# Mutating a nanobody against the molybdopterin synthase catalytic subunit

The target is the molybdopterin synthase catalytic subunit from Pseudomonadota.

Target sequence: MDKIIIQPQDFDLTTEVNLTKGDDSDIGAVVSFVGTVRDLDNESITKMTLEHYPQMTEKALVSIANQAHQRWQLGNITIIHRIGDLSVNDQIVLVITTSKHRKSAFESCEFIMDYLKTQAPFWKKEHTEDSSKWVESKTTDEDQSNSWD

Starting nanobody: QVQLVESGGGLVQPGGSLRLSCAASGFTSNNAIMGWFRQDPGKEREFVAALLVTLDITAYADSVKGRFTISRDNAKNTLYLQMNNPKPEDTAVYYCARKDLRNRYGGPYEMDYWGQGTQVTVSS

Predicted starting complex, target first:
């Protein structure tokens, strides 16, 4: 069963990988992606605040996972996305995909991340010592998402 | 030049129905949230309903769940609010709004574009 969660709490990669694969002997590939808070090239980030759209964001993540299942033959999918205040180096998001063979697991993980970055309604505000601002989507993120169309 | 134009407001009796429309033009991306907000005189705007355009996913304020339905017509680029069983408390100016998911303004309810509003009056 898929696990799609939006939560303020951190997660443990090894625990979630093990739960997602489980004892399914038909699964021969597990792919994971972990996004973390990185420092800005020109400014030191003191914290990052993540917000989501109530009701809508979780449904969007479920919809994206369901689209992945329609496109590839997958085992369980795990998506955990954090919200609230995070510090530099904190984990933000975990995507785990499983499949019989590696190609589907790799492609679906990339697909989910590309669509999550552009279509799931999250907002992040980066704080520095003197300012804060909401962060725009990158043009490259939209180009990647559009390539799956 | 982008525009949001509301229509369909007016007087409605309690228990009746009314459908609001919002014609959207000039937008270059469907990666957006469109929504309806309402405002009583002297109060802040209140969230009513929203739709994530690309995935057709909806959200509602608790006060309108089960009574109002948000939808859109992709061919006409028009957002609707079907108001069933309206109550006197639903009397307000209703605004269509749009938030582009590429923009970095504010939080989830700080919309990027607003229409001019349409008055809905539910008779007491």
């Amino acid at each position: 069963m898929d696990k799609i969660i939006i939560q303020p709490q951190d997660f443990d990669l090894t625990t979630e990988v093990n739960l997602t694969k489980g004892d399914d002997s038909d699964i021969g590939a597990v792919v994971s992606f972990v996004g973390t808070v990185r420092d800005l090239d020109n400014e030191s980030i003191t914290k990052m605040t993540l917000e989501h759209y109530p009701q809508m964001t979780e449904k969007a993540l479920v919809s994206i996972a369901n689209q992945a299942h329609q496109r590839w033959q997958l085992g369980n999918i795990t998506i955990i996305h954090r919200i609230g205040d995070l510090s530099v180096n904190d984990q933000i998001v975990l995507v785990i995909t499983t499949s019989k063979h590696r190609k589907s697991a790799f492609e679906s993980c990339e697909f989910i991340m590309d669509y999550l970055k552009t279509q799931a309604p999250f907002w992040k505000k980066e704080h520095t010592e003197d300012s804060s601002k909401w962060v725009e989507s990158k043009t490259t993120d939209e180009d990647q998402s559009n390539s799956w169309d | 030049q982008v525009q949001l134009v509301e229509s369909g407001g007016g007087l409605v009796q309690p228990g009746g129905s009314l459908r609001l429309s919002c014609a959207a033009s000039g937008f270059t991306s469907n990666n957006a949230i469109m929504g309806w907000f309402r405002q009583d005189p002297g109060k802040e705007r209140e969230f009513v309903a929203a739709l994530l355009v690309t995935l057709d996913i909806t959200a509602y304020a608790d006060s309108v769940k089960g009574r109002f339905t948000i939808s859109r017509d992709n061919a006409k680029n028009t957002l609707y609010l079907q108001m069933n069983n309206p109550k006197p408390e639903d009397t307000a100016v209703y605004y269509c709004a749009r938030k582009d998911l590429r923009n970095r303004y504010g939080g989830p309810y700080e919309m990027d574009y607003w229409g001019q509003g349409t008055q809905v009056t539910v008779s007491s």

All structures and binding effects described here are computed, not measured.

## Round 1: R102S

Arg102, in the binder's CDR3, rests against target Glu142. Variant R102S is predicted to be affinity-enhancing and becomes the baseline. Ser102 gives up that contact and forms a backbone-to-backbone hydrogen bond with target Ser137. Since the bond needs no particular side chain, the gain may reflect how the loop settles more than serine's own chemistry.

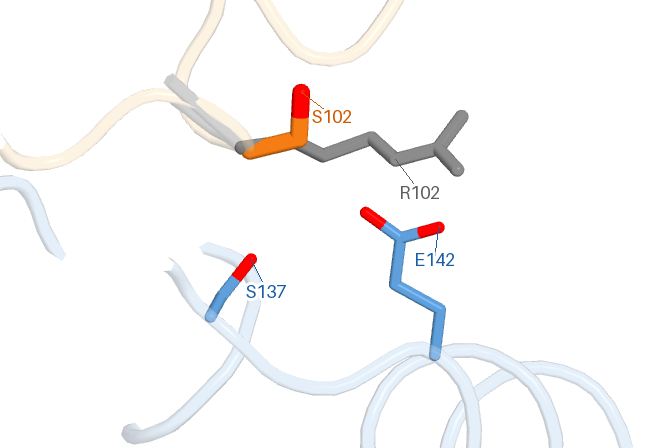
R102S with target Ser137 and Glu142, showing the old side chain in gray, the new one in orange and target residues in blue. The close-ups each come from a single predicted structure, whose polar contacts are dashed; the discussion ignores those that don't recur across predictions.

## Round 2: I57V, Y105T and G106I

In CDR2, Ile57 lies against target Met56, Lys59 and Ala60. In CDR3, Tyr105 leans on target Trp134, while Gly106 grazes that ring and target Trp123. Our calculations indicate that I57V, Y105T and G106I together favor complex formation, and all three are carried forward.

Val57 keeps only target Lys59, Thr105 meets target Glu136, and Ile106 just brushes target Trp134. Elsewhere, binder Leu55 reaches target Ile64, binder Pro108 meets target Trp134, and binder Tyr109 hydrogen-bonds to target Glu51. Binder Ile33, Ala50 and Tyr60 lose their respective contacts with target Trp123, Tyr53 and Gln55. The binder appears to reseat, and no single mutation can take the credit.

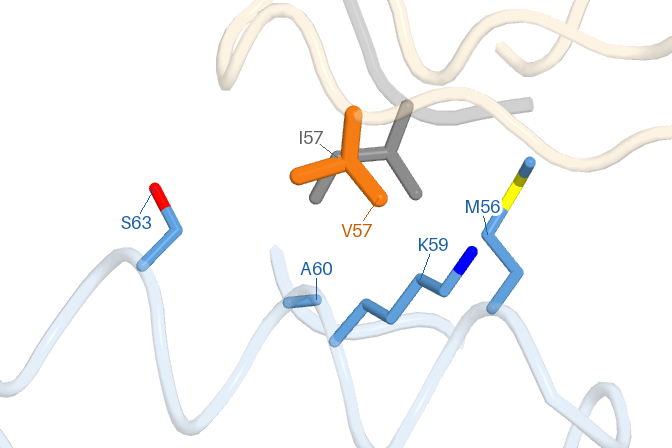
I57V with target Met56, Lys59, Ala60 and Ser63.

## Round 3: L52T

Leu52 of CDR2 covers a nonpolar patch made by target Met56, Ala60 and Pro121. For the L52T variant, predicted affinity declines, so leucine stays. Threonine touches only the methionine, and is probably too short and polar to cover the rest.

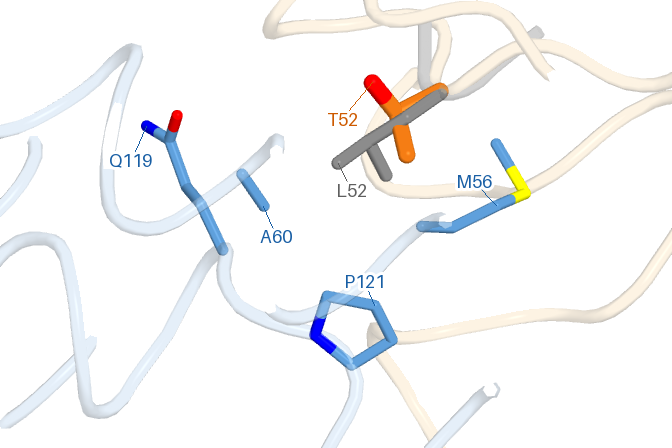
L52T with target Met56, Ala60, Gln119 and Pro121.

## Round 4: A50F, G107R and Y109S

Ala50 of CDR2 grazes target Met56. In CDR3, Gly107 skims target Trp123 and Trp134, while Tyr109 lies against target Glu51 and Trp134 and hydrogen-bonds to the glutamate. The variant combining A50F, G107R and Y109S is modelled as strongly affinity-lowering and is dropped.

Phe50 meets target Tyr53 and Met56, but binder Arg107 and Ser109 make only glancing contacts, and binder Arg104 loses its hydrogen bond to the backbone of target Ala120. Removing the tyrosine's ring and hydrogen bond is a plausible cost, though the three effects cannot be separated.

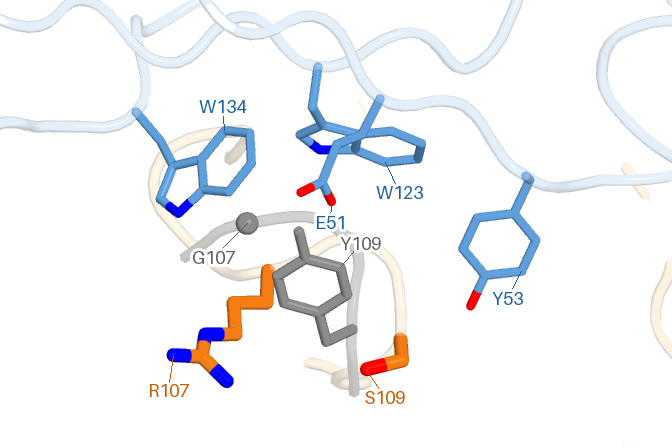
Y109S and G107R with target Glu51, Tyr53, Trp123 and Trp134.

## Round 5: L101F

Leu101 of CDR3 sits on target Pro121 and Trp123. Our calculations indicate that L101F strongly disfavors complex formation, and the baseline stands. Phenylalanine keeps both partners and adds target Gln119, but binder Arg104 loses its hydrogen bonds to the backbone of target Thr118, Ala120 and Phe122. The larger ring likely displaces the arginine, which would cost more than the added contact returns.

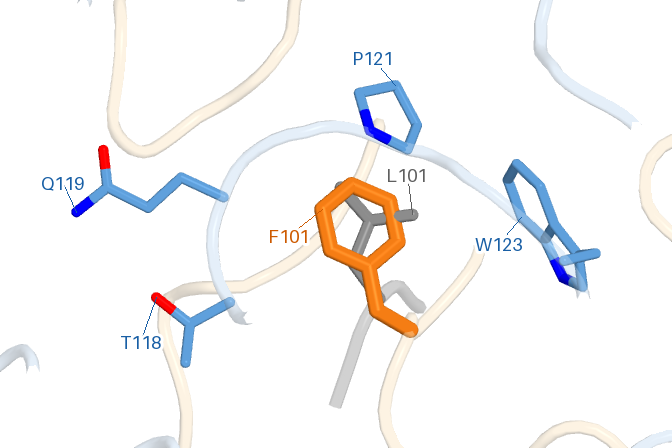
L101F with target Thr118, Gln119, Pro121 and Trp123.

## Round 6: V57A

Val57 of CDR2 touches target Lys59. For the V57A variant, computed affinity holds about steady, and valine is retained. Alanine contacts target Met56, Lys59 and Ala60, and its neighbors gain hydrogen bonds to target Ser63 and Lys59, while binder Ile33 leaves target Pro121. These gains and losses may cancel.

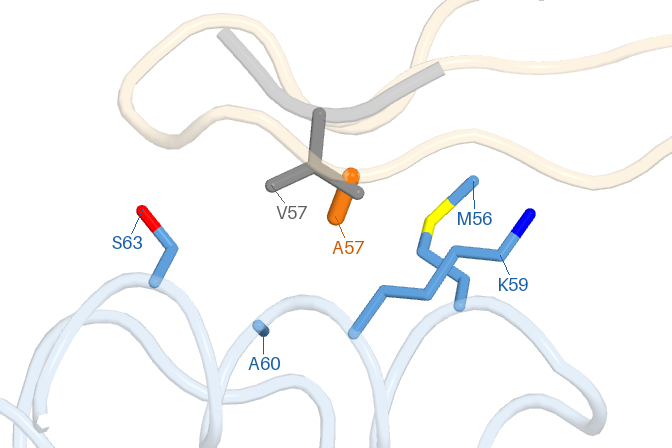
V57A with target Met56, Lys59, Ala60 and Ser63.

## Round 7: A59P

Ala59 of CDR2 rests on target Gln55. Variant A59P is predicted to be affinity-preserving and is not adopted. Proline contacts target Met56 instead, and binder Thr58 loses its backbone hydrogen bond to target Lys59. This looks like a roughly even exchange.

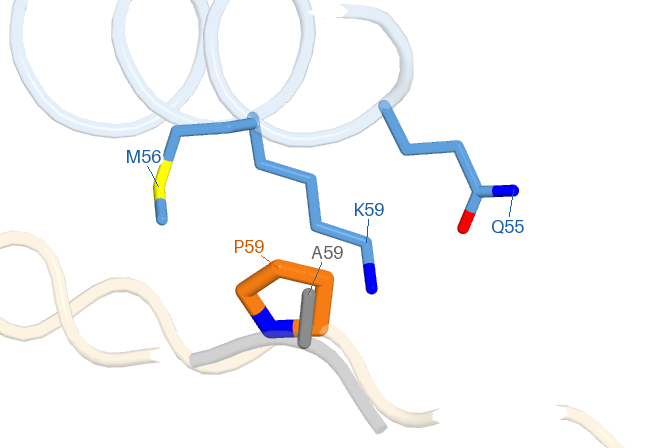
A59P with target Gln55, Met56 and Lys59.

## Round 8: L52P

Binder Leu52 spans target Met56, Ala60 and Pro121. Our calculations indicate that L52P strongly disfavors complex formation, and it is discarded. The variant cannot be placed reliably on the target, so there are no contacts to read. Proline lacks both leucine's reach and a backbone NH, and may distort CDR2 as well as uncover the patch.

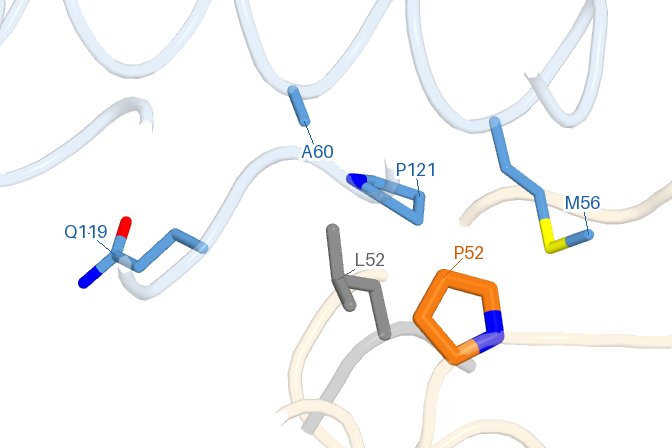
L52P with target Met56, Ala60, Gln119 and Pro121.

## Round 9: I33T

Ile33 of CDR1 nestles among target Tyr53, Met56 and Pro121. For the I33T variant, predicted affinity falls sharply, so isoleucine stays. Threonine holds only target Tyr53, and binder Tyr109 comes off target Trp134. Both residues are beta-branched, which suggests that nonpolar bulk is what matters here.

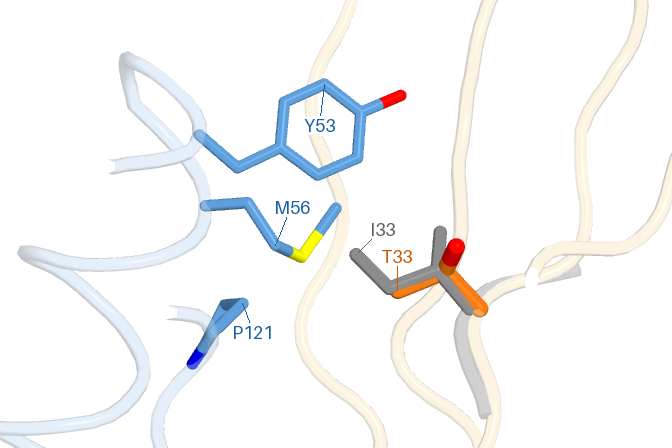
I33T with target Tyr53, Met56 and Pro121.

## Round 10: L51A, T58A and R104Y

In CDR2, Leu51 grazes target Met56, and the Thr58 backbone hydrogen-bonds to target Lys59. In CDR3, Arg104 lies on target Trp123 and hydrogen-bonds to the backbone of target Thr118, Ala120 and Phe122. The variant with L51A, T58A and R104Y is modelled as strongly affinity-lowering and is set aside.

No dependable model of the complex emerges. Tyrosine cannot donate hydrogen bonds to several carbonyls as arginine can, making R104Y the natural suspect, but this round does not isolate it.

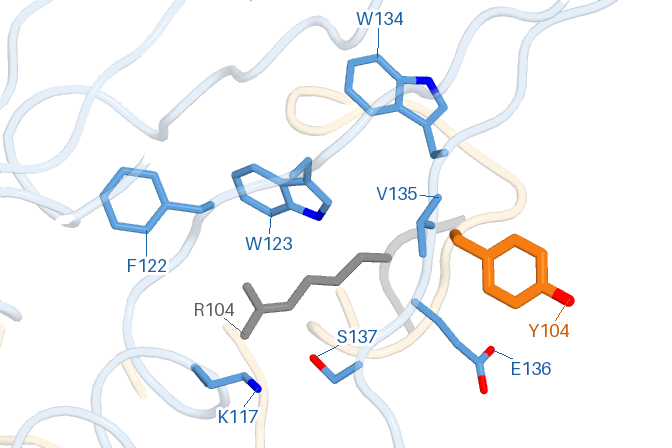
R104Y with target Lys117, Phe122, Trp123, Trp134, Val135, Glu136 and Ser137.

## Round 11: A59L

Binder Ala59 touches only target Gln55. Our calculations indicate that A59L favors complex formation, and it joins the baseline. Leucine keeps the glutamine and extends to target Met56, which binder Val57 also regains. Proline merely swapped one partner for the other, so leucine's advantage probably lies in reaching both while sparing the neighboring backbone hydrogen bond.

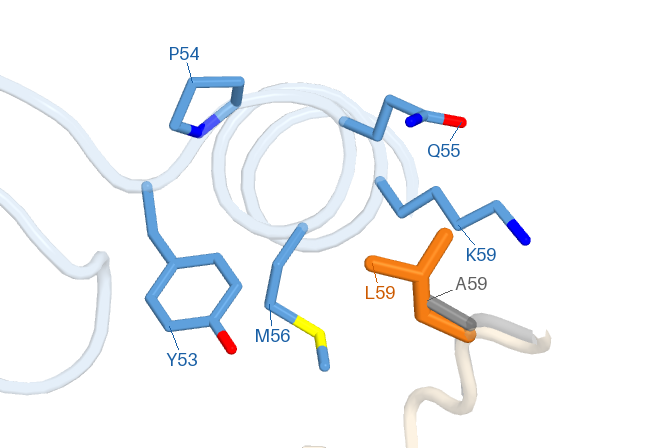
A59L with target Tyr53, Pro54, Gln55, Met56 and Lys59.

## Round 12: L55D

Leu55 of CDR2 lies against target Ala60, Ile64 and Gln119. For the L55D variant, computed affinity declines, and leucine is kept. Aspartate turns to hydrogen-bond with target Tyr115, while binder Leu52 loses target Met56 and Ala60. A carboxylate seems poorly suited to this largely nonpolar helix face, even with a new polar partner.

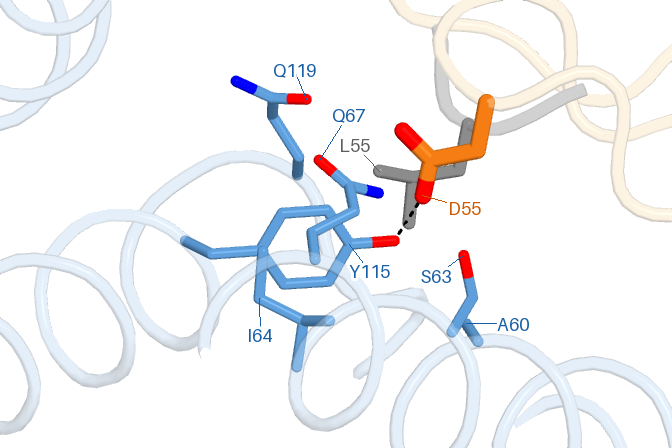
L55D with target Ala60, Ser63, Ile64, Gln67, Tyr115 and Gln119.

## Round 13: I106F

Ile106 of CDR3 only brushes target Trp134. Variant I106F is predicted to be affinity-preserving, leaving the baseline unchanged. Phenylalanine makes the same marginal contact, so its ring apparently finds little to engage.

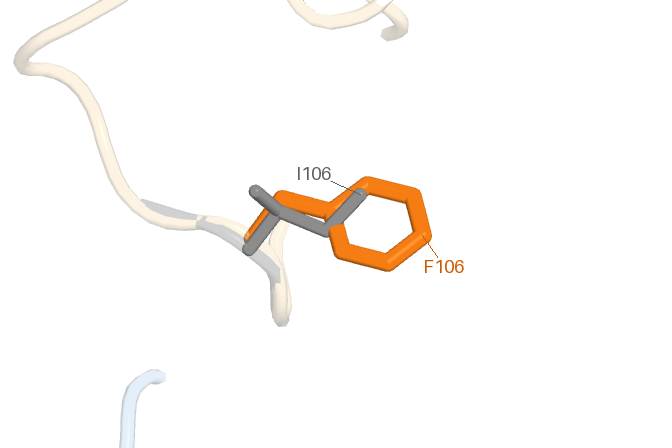
I106F, with no target residue near enough to draw.

## Round 14: L51E

Leu51 of CDR2 has only a glancing contact with target Met56. Our calculations indicate that L51E is about neutral toward complex formation, and it is not carried forward. Glutamate is equally peripheral, which probably explains why the interface tolerates its charge.

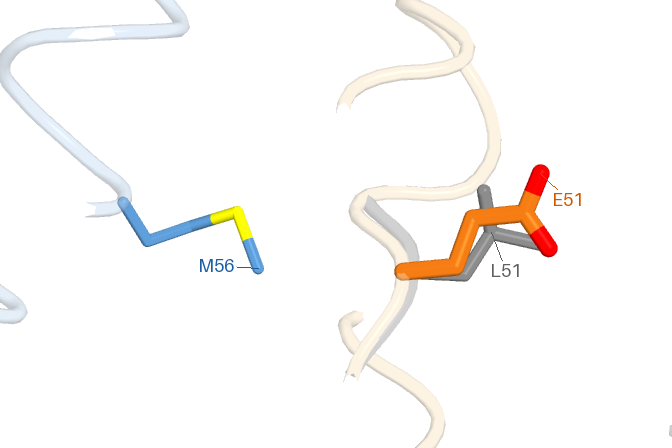
L51E with target Met56.

## Round 15: G107L

Gly107 of CDR3 skims target Trp123 and Trp134. For the G107L variant, predicted affinity declines, so glycine stays. Leucine scarcely reaches target Trp134, binder Tyr109 loses that ring, and binder Thr54 loses its hydrogen bond to target Gln119. Glycine may allow a loop shape that larger residues disturb, which would also fit the variant containing G107R.

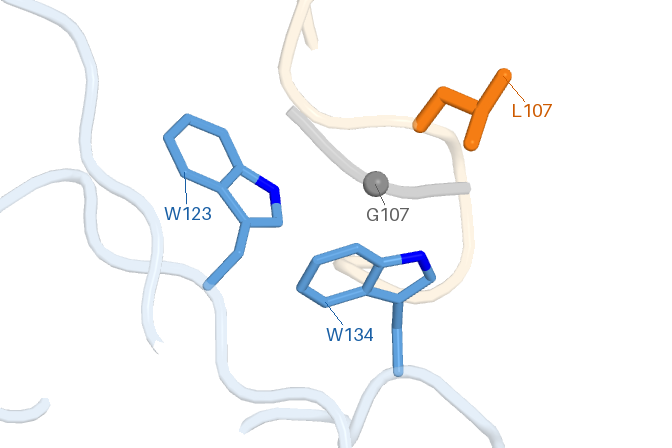
G107L with target Trp123 and Trp134.

## Round 16: S102R

In the current baseline, Ser102 of CDR3 only grazes target Glu136. The reversion S102R is modelled as affinity-preserving, and serine remains. Arginine returns to target Glu142. Serine's earlier advantage seems to depend on context, as its backbone bond to target Ser137 is already gone.

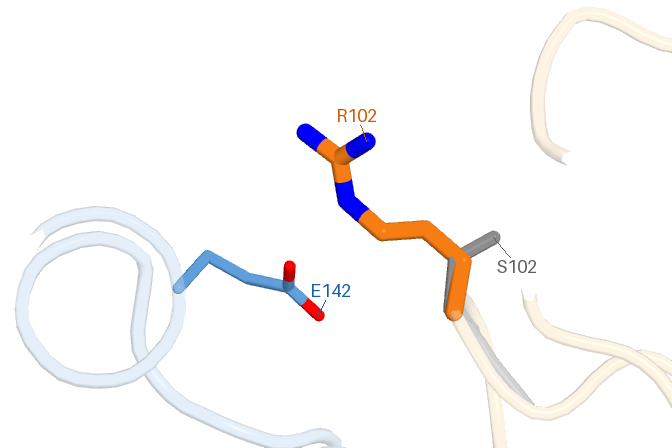
S102R with target Glu142.

## Round 17: T58Y

Thr58 of CDR2 hydrogen-bonds through its backbone to target Lys59. Our calculations indicate that T58Y is roughly neutral toward complex formation, so threonine is kept. Tyrosine preserves the bond, suggesting that the side chain matters little. With the tolerance of L51E, this points further toward R104Y in round 10, without proving it.

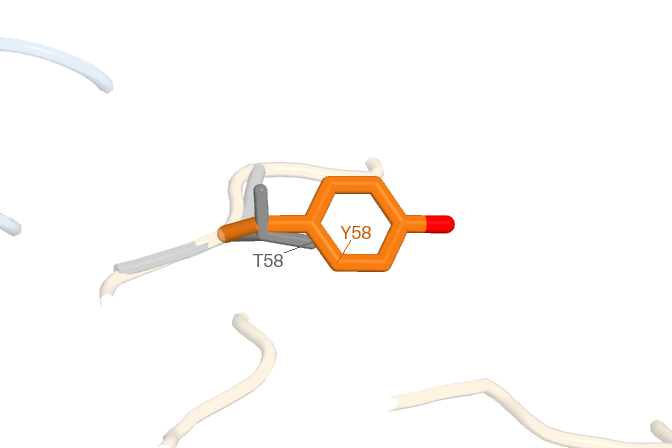
T58Y, with no target residue close enough to show.

## The best design and what this target wants

The best design carries R102S, I57V, Y105T, G106I and A59L. It is predicted to bind far better than the start, with a confidently modelled interface.

Final sequence: QVQLVESGGGLVQPGGSLRLSCAASGFTSNNAIMGWFRQDPGKEREFVAALLVTLDVTLYADSVKGRFTISRDNAKNTLYLQMNNPKPEDTAVYYCARKDLSNRTIGPYEMDYWGQGTQVTVSS

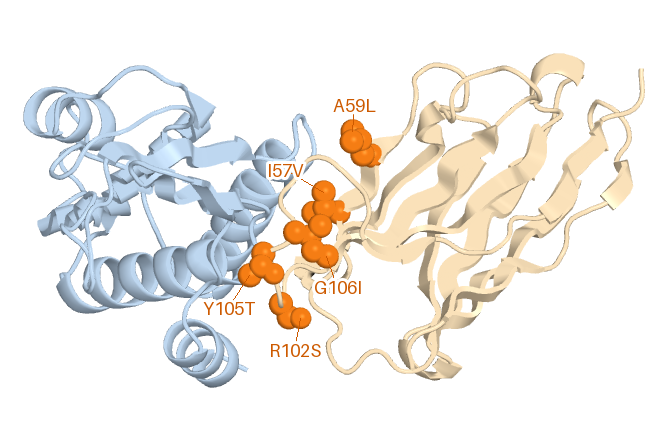
The final complex, with the target in pale blue, the binder in pale orange and side chains that differ from the start as orange spheres.

The predictions favor aliphatic side chains over the target surface formed by Tyr53, Met56, Ala60, Ile64 and Pro121. Binder Ile33, Leu52 and Leu55 supply that cover, and binder Leu59 extends it by bridging target Gln55 and Met56. Binder Asn31, Thr54 and the Thr58 backbone add hydrogen bonds around it.

In CDR3, they favor keeping Arg104 bonded to the backbone of target Thr118, Ala120 and Phe122, with leucine nearby at binder position 101. They also favor binder Gly107, and binder Tyr109 against target Glu51 and Trp134. The case for the arginine and tyrosine is indirect, since neither is mutated alone.

The changes to avoid, by these predictions, are threonine at binder position 33 or 52, proline at 52, aspartate at 55, and added bulk at 101 or 107. Binder positions 51, 57, 58, 102 and 106 each tolerate a single substitution. A new contact appears to be worth having only when the nonpolar cover and the arginine's hydrogen bonds survive it.